# Nanobody variants against a Gordonibacter helix-turn-helix protein

The target is a helix-turn-helix protein from Gordonibacter: MDYFDKRRQLGQHIVEMRKAQRISQKQLALMSDINKGYLSEIENGISNISVNKLFRIADALGVPPMDLFAGIEGEEEGDCATT

The starting nanobody, numbered sequentially along its chain: QVQLQESGGGLVQAGGSLRLSCTTSGFTSSIYAVSWFRQAPGEEREFVGRIRVSDGDTRYADSVKGRFTISRDNAKNTFYLQMNSLKTEDTAVYYCAANDLRTRLRYWGQGTQVTVSS

Predicted starting complex, target first:
């Protein structure tokens, strides 16, 4: 089963979060120690992200890792976004 | 109002040490982590490290591992970057940053200049 729609949503959240912080894709790649081309693929849902790299992105953005997933499954009521 | 302020920057010789402070104010217990970044002239802002507030877990960029240490004051409103074995490559403006978990806004300090002379 391909999970492209979920990867695309994850990538879009990363883009939204870094833009809200005024951080470019290049800057996030440097801040997370991820290759810029690979980060571009992650942001567009093209490549799978390893769990370790997911944690690096969350660290770079200064957010809990769960925030990267907010809204992907129709963000569950009372679980992640409201606590 | 949420504010971050760095202090402790200055001129130091290579091989020396310097401790930077990041004083936070206006934050509630809603800070996830405090992060340090640096920016040399003409360069992009680069991640240095971060400390997670809940458990004190730290992560560092490879370029500073073993030389820099992030810690927190027991009063929990001041965070430190201890920089040892400084190199001329470490010359930069150093920033601290934090996110408010409720608003998800990121706040940056004004920066403090660190200059490492040979």

All structures and outcomes here are computed, from predicted complexes assessed at their interface, and none is measured.

## p.Tyr32Glu

The starting design is the first template, the best design so far against which a variant is compared. Its CDR1 residue Tyr32 rests against the target's Val63 and Pro64. What happens with glutamate there?

Computed binding goes down, and the variant cannot be placed reliably on the target. A charged side chain probably suits this nonpolar patch poorly.

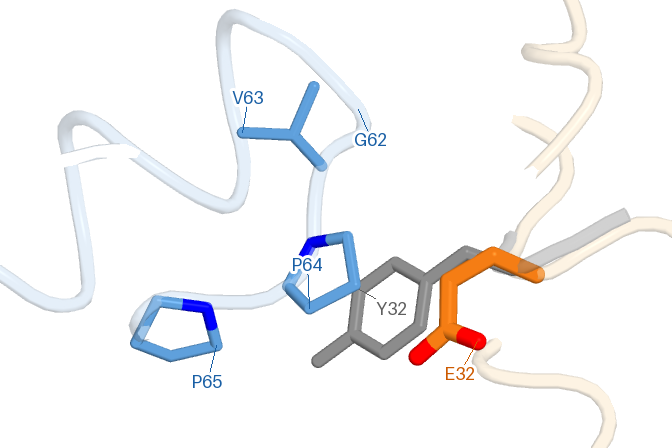
The p.Tyr32Glu variant laid onto the template's pose near target Val63 and Pro64, with the old side chain gray, the new one orange and target residues blue. Here and below, any dashes link polar atoms that lie close in one sampled model; only those that persist from model to model count as bonds in the text.

## p.Arg104Gly

Arg104, in the binder's CDR3, only grazes the target's Asp67 and Ala70. Does it matter if glycine removes the side chain?

Predicted affinity decreases, and no dependable pose emerges. Such light contacts do not explain the loss, though glycine may loosen the loop or give up an attraction to the acidic target residue.

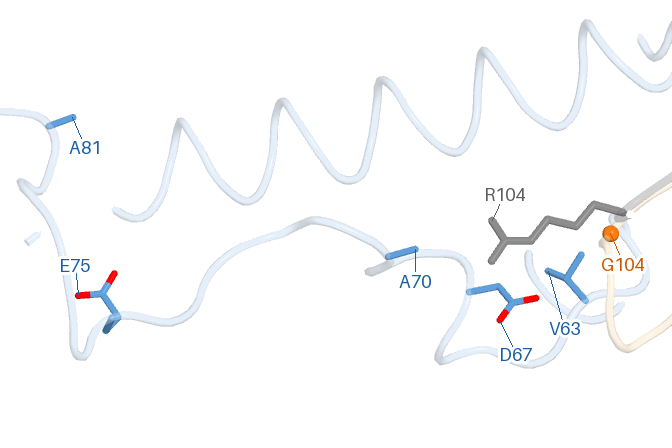
The p.Arg104Gly mutation near target Val63, Asp67 and Ala70.

## p.Arg106Lys

The binder's CDR3 residue Arg106 lies against target Gln21 and hydrogen-bonds to it and to the backbone of target Ala60 and Leu61. Can lysine, also positive, take its place?

The calculation disfavors the swap and leaves the binding position uncertain. Charge alone seems insufficient: arginine's flat guanidinium group can span several acceptors more readily than lysine's single amine.

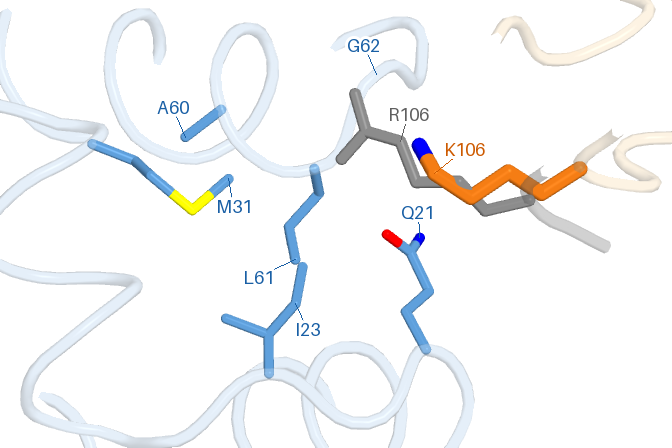
The p.Arg106Lys mutation beside target Gln21, Ala60 and Leu61.

## p.Arg106His

Histidine offers a ring with hydrogen-bonding nitrogens. How does it fare in place of binder Arg106, which links target Gln21, Ala60 and Leu61?

This variant is expected to be a weaker binder. The model gives no trustworthy contacts, but histidine is shorter and mostly uncharged, so it probably cannot bridge the same partners.

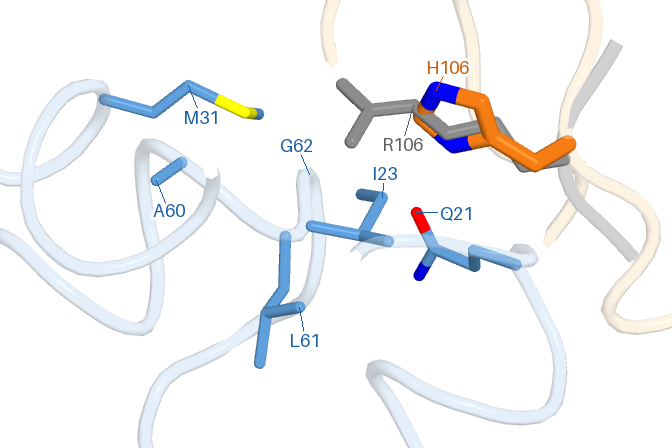
The p.Arg106His mutation beside target Gln21, Ala60 and Leu61.

## p.Arg50Tyr

In the binder's CDR2, Arg50 presses against target Asp59 and forms a salt bridge with it. What comes of trading that charge for tyrosine's ring?

Predicted affinity increases, and this variant becomes the template. Tyr50 lies against target Asp59 and Ala60, and the pose shifts. Binder Tyr32 gains a hydrogen bond to target Asp59 and contact with Pro65, and binder Arg52 reaches the same aspartate, while binder Arg106 loses its bond to the target's Ala60 backbone. The benefit may come from this resettling as much as from the ring itself.

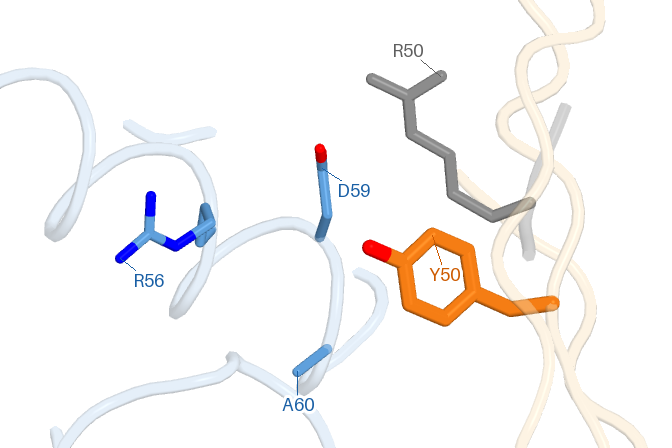
The p.Arg50Tyr mutation with target Arg56, Asp59 and Ala60.

## p.Asn99Thr

In the new template, CDR3 residue Asn99 touches target Val63. How does threonine, also polar but branched close to the backbone, compare?

Computed binding goes up sharply, so p.Asn99Thr joins p.Arg50Tyr in the template. Thr99 hydrogen-bonds to the backbone of target Leu61 and sits against Gly62. Binder Leu101 gains contact with target Val63, while binder Arg106 meets target Ile23 and moves its backbone bond from Leu61 to Ala60. A compact hydroxyl-bearing residue apparently lets CDR3 fit closely around this turn of the target.

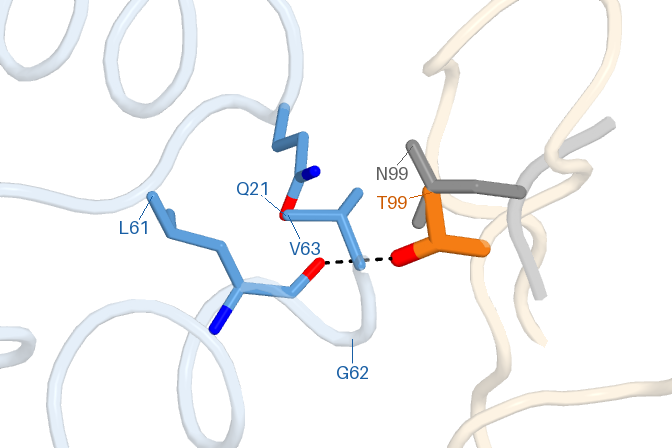
The p.Asn99Thr mutation with target Leu61, Gly62 and Val63.

## p.Arg106Glu

Binder Arg106 now touches target Gln21 and Ile23, with hydrogen bonds to Gln21 and the Ala60 backbone. What does reversing its charge with glutamate do?

The variant is strongly disfavored by the calculation, which finds no convincing pose. Glutamate's carboxylate cannot donate a hydrogen bond, so it is probably a poor partner for a backbone carbonyl.

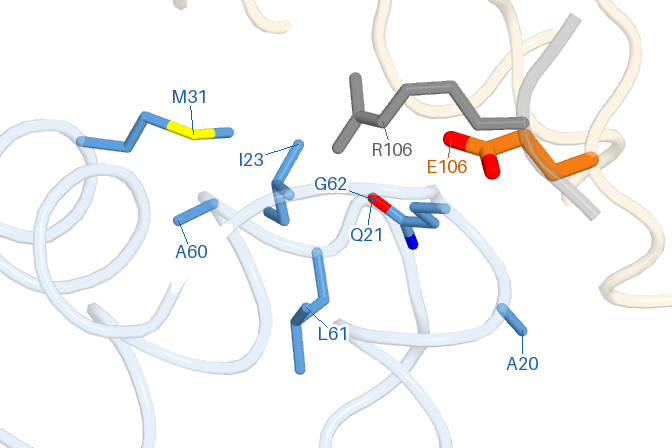
The p.Arg106Glu mutation near target Gln21, Ile23 and Ala60.

## p.Arg106Lys on p.Arg50Tyr + p.Asn99Thr

With Tyr50 and Thr99 in the binder, can lysine take over Arg106's contacts with target Gln21, Ile23 and Ala60?

Predicted affinity decreases steeply. Lys106 still lies against target Gln21 and Ile23 but makes neither hydrogen bond, which suggests that those bonds account for much of arginine's value.

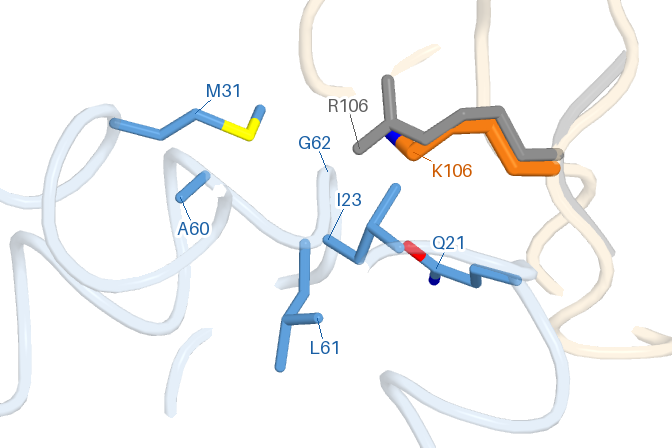
The p.Arg106Lys mutation among target Gln21, Ile23 and Ala60.

## p.Tyr32Ile

The template's Tyr32 hydrogen-bonds to target Asp59 and rests on that residue, Gly62, Val63 and Pro64. What if isoleucine, which has no hydroxyl, replaces it?

Computed binding is about unchanged, and the template keeps tyrosine. Ile32 lets go of target Asp59 but still covers the other three residues, and binder Phe47 picks up target Leu30. Together with the glutamate result, this suggests that nonpolar coverage matters more here than the hydrogen bond.

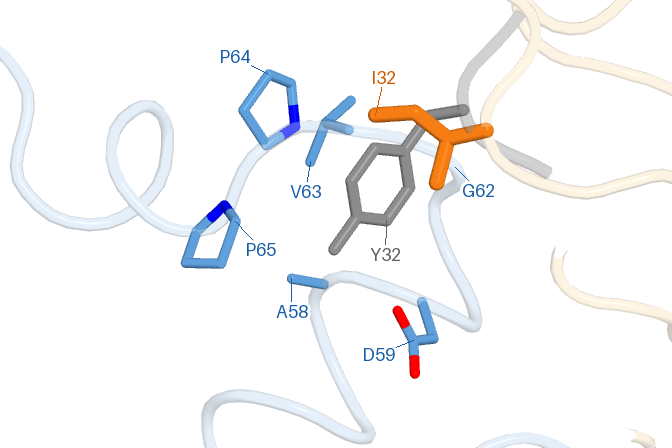
The p.Tyr32Ile mutation with target Asp59, Gly62, Val63 and Pro64.

## p.Leu101Ala

Leu101, in the binder's CDR3, covers target Val63 and Pro64. How does alanine, nonpolar but smaller, perform there?

A much weaker binder is expected, and its placement is uncertain. A lone methyl group probably falls short of the hydrophobic surface that leucine reaches.

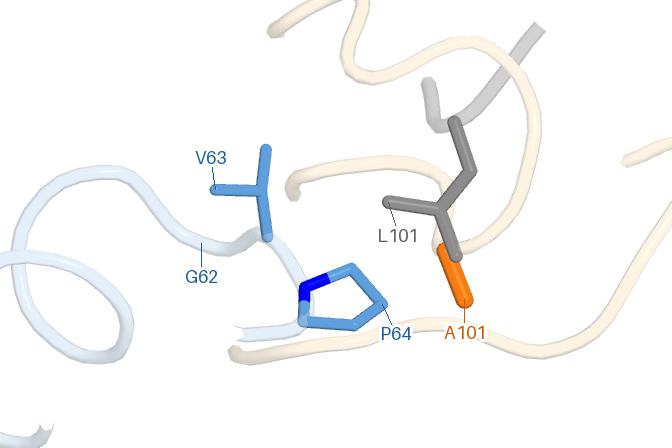
The p.Leu101Ala variant laid onto the template's pose by target Gly62, Val63 and Pro64.

## p.Arg59Phe

The binder's CDR2 residue Arg59 forms a salt bridge with target Asp33, lies against it, and hydrogen-bonds to the backbone of target Leu30 and Met31. What follows if phenylalanine stands there?

Predicted affinity holds about level, and arginine stays in the template. Phe59 settles against target Met31 and Asp33, so the ring's packing may offset the lost polar bonds.

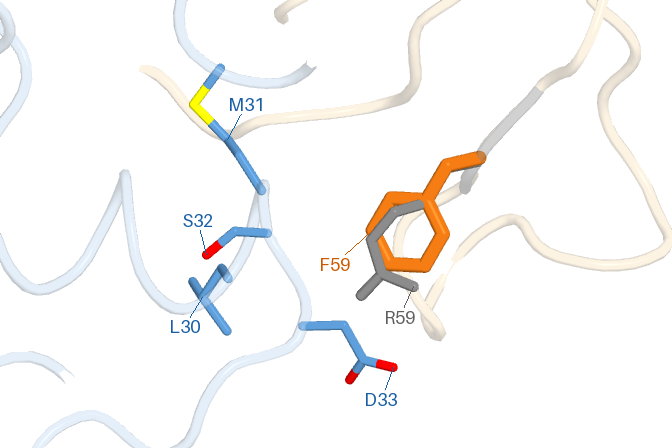
The p.Arg59Phe mutation beside target Leu30, Met31 and Asp33.

## p.Thr99Leu

Binder Thr99 bonds to the target's Leu61 backbone and touches Gly62. How does the larger, nonpolar leucine do?

Computed binding goes down a long way. Leu99 touches target Val63 instead. Binder Arg106 loses its contact with target Ile23 and its bond to Ala60, and binder Arg59 loses its salt bridge to target Asp33. Leucine has no hydroxyl, and its bulk likely disturbs the fit well beyond its own position.

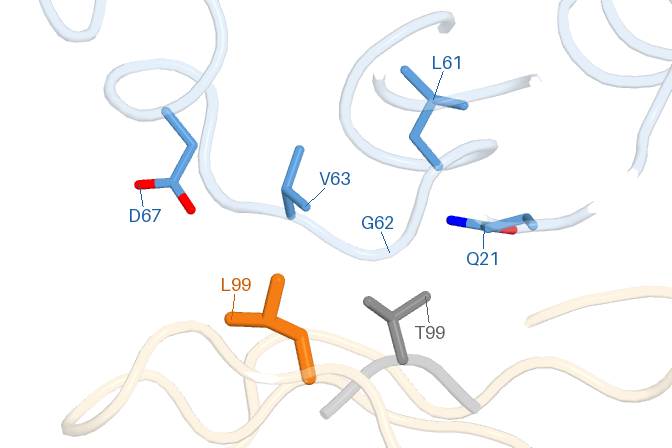
The p.Thr99Leu mutation with target Leu61, Gly62 and Val63.

## p.Tyr50Arg

Binder Tyr50 rests on target Asp59 and Ala60. What does restoring arginine do now that the binder carries Thr99?

The calculation heavily disfavors it. Arg50 forms a salt bridge with target Asp59, but binder Arg52 loses its own bridge to that residue and binder Tyr32 stops packing against it. The backbone bond from binder Arg45 to target Gln27 also goes, despite some gains elsewhere, such as binder Phe47 reaching target Asp59. Arginine here may compete for an aspartate that tyrosine leaves available to its neighbors.

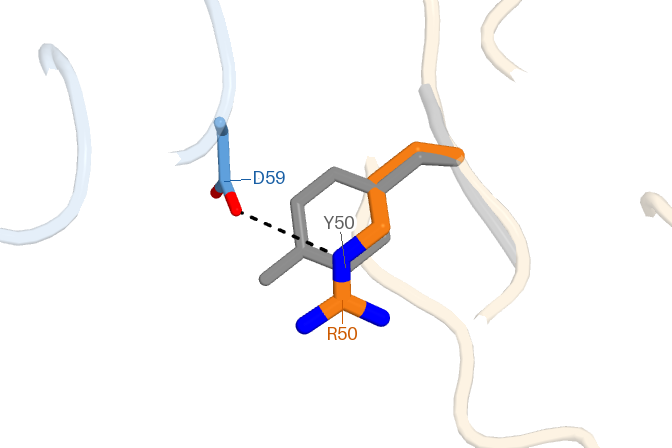
The p.Tyr50Arg mutation at target Asp59, with the old binder laid onto the new pose.

## p.Leu101Trp

Binder Leu101 contacts both Val63 and Pro64 of the target. What is the effect of tryptophan's broad ring system?

Predicted affinity decreases greatly. Trp101 keeps only the contact with target Pro64. Since alanine also fares badly, the site seems to call for a particular size and shape as well as hydrophobicity.

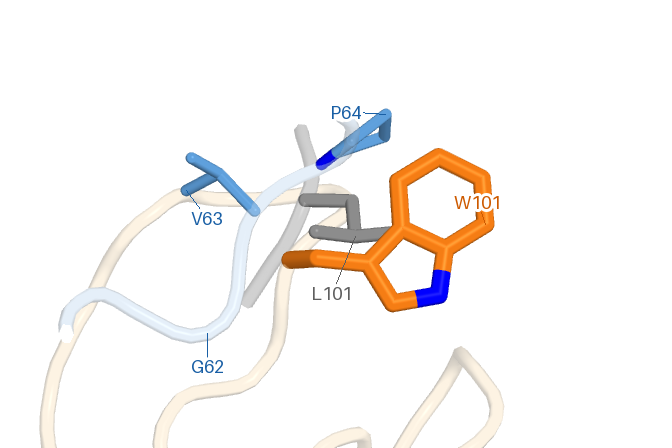
The p.Leu101Trp mutation by target Gly62, Val63 and Pro64.

## p.Thr99Asp

Aspartate is close to threonine in size. Can it replace binder Thr99 against target Gly62 and the Leu61 backbone?

This variant is expected to be a far weaker binder, and no reliable pose is found. Aspartate probably sets a negative charge beside backbone oxygens where threonine can donate a hydrogen bond.

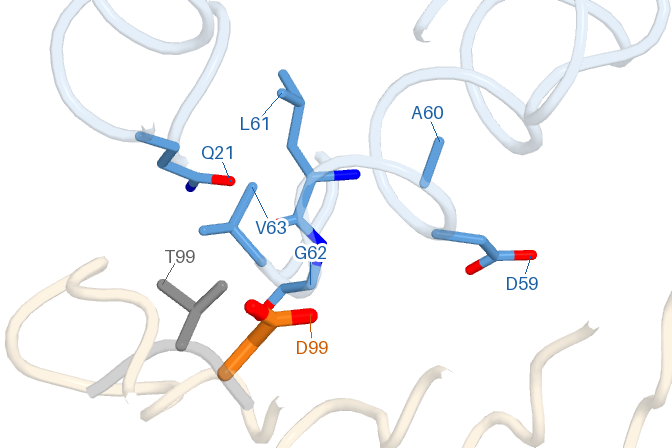
The p.Thr99Asp variant laid onto the template's pose near target Leu61 and Gly62.

## p.Arg59Gln

Binder Arg59 engages target Asp33 and the backbone of Leu30 and Met31. How does glutamine, neutral but able to hydrogen-bond, compare?

Computed binding goes down. Gln59 only brushes those three target residues, apparently supplying neither arginine's polar bonds nor phenylalanine's packing.

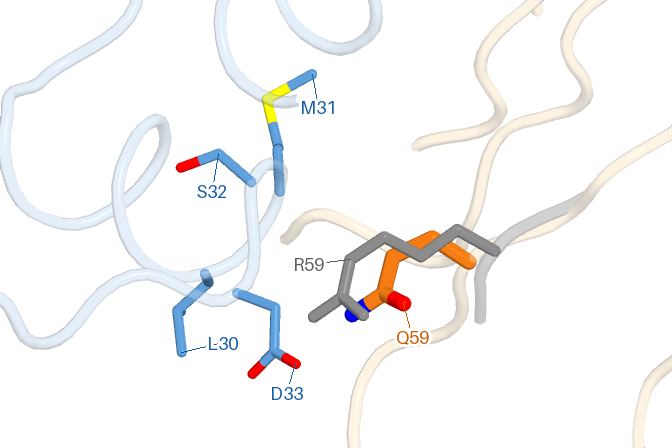
The p.Arg59Gln mutation beside target Leu30, Met31 and Asp33.

## p.Arg106Thr

What happens when threonine replaces binder Arg106, which touches target Ile23 and bonds to Gln21 and the Ala60 backbone?

A large decrease in predicted affinity follows. Thr106 merely touches target Gln21, binder Thr99 loses its hold on target Leu61 and Gly62, and binder Arg45 comes near the like-charged target Arg22. The long arginine at position 106 may help to position the rest of CDR3.

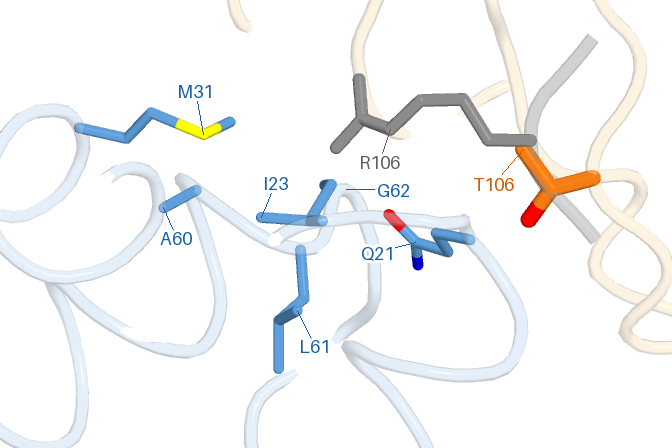
The p.Arg106Thr mutation with target Gln21, Ile23, Ala60 and Leu61.

## p.Arg104Tyr

In this template, Arg104 lies against target Asp67 and forms a salt bridge with it. What does tyrosine bring in its place?

The mutation is disfavored by the calculation, even though Tyr104 hydrogen-bonds to target Asp67 and touches it, Met17 and Val63. The wider contact apparently does not repay the lost positive charge, which glycine also removes.

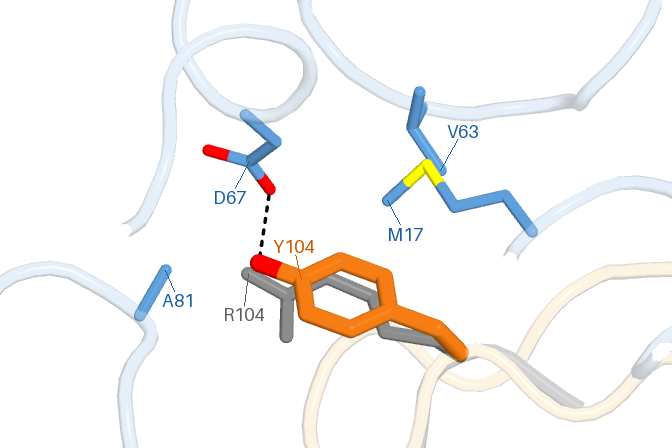
The p.Arg104Tyr mutation with target Met17, Val63 and Asp67.

## p.Arg50Tyr + p.Asn99Thr

The best design of the series carries p.Arg50Tyr + p.Asn99Thr. It is expected to be a much stronger binder than the starting nanobody, although confidence in its predicted interface is only moderate.

Its sequence: QVQLQESGGGLVQAGGSLRLSCTTSGFTSSIYAVSWFRQAPGEEREFVGYIRVSDGDTRYADSVKGRFTISRDNAKNTFYLQMNSLKTEDTAVYYCAATDLRTRLRYWGQGTQVTVSS

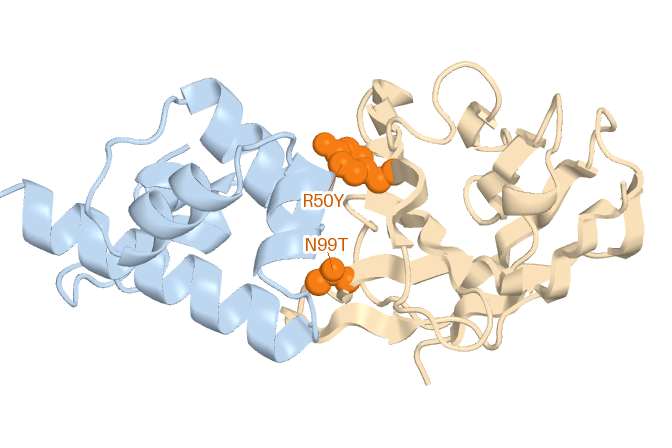
The whole final complex, with the target pale blue, the binder pale orange and the side chains from p.Arg50Tyr + p.Asn99Thr as orange spheres.

## What this target wants from a binder

The predictions favor a binder that fits closely around the target's stretch from Asp59 to Pro64, with CDR3 carrying much of the interface. They prefer a compact hydrogen-bond donor, Thr99, at the target's Leu61 backbone and a medium-sized hydrophobe, Leu101, on target Val63 and Pro64. Binder Arg106, bridging target Gln21 and the Ala60 backbone, outranks every replacement tried, and binder Arg104 is preferred opposite target Asp67.

In CDR2, the calculation favors an aromatic Tyr50 on target Asp59 and Ala60, leaving the salt bridge to binder Arg52. Two binder positions allow more choice: 32 takes tyrosine or isoleucine, and 59 takes arginine or phenylalanine. The binder's framework residues Phe37 and Phe47 cover target Met31, though no variant tests them.

The predictions argue against acidic side chains at binder positions 32, 99 and 106, leucine or asparagine at 99, and a much smaller or larger residue at 101. They also disfavor arginine at 50, glutamine at 59, glycine or tyrosine at 104, and lysine as a stand-in for Arg106.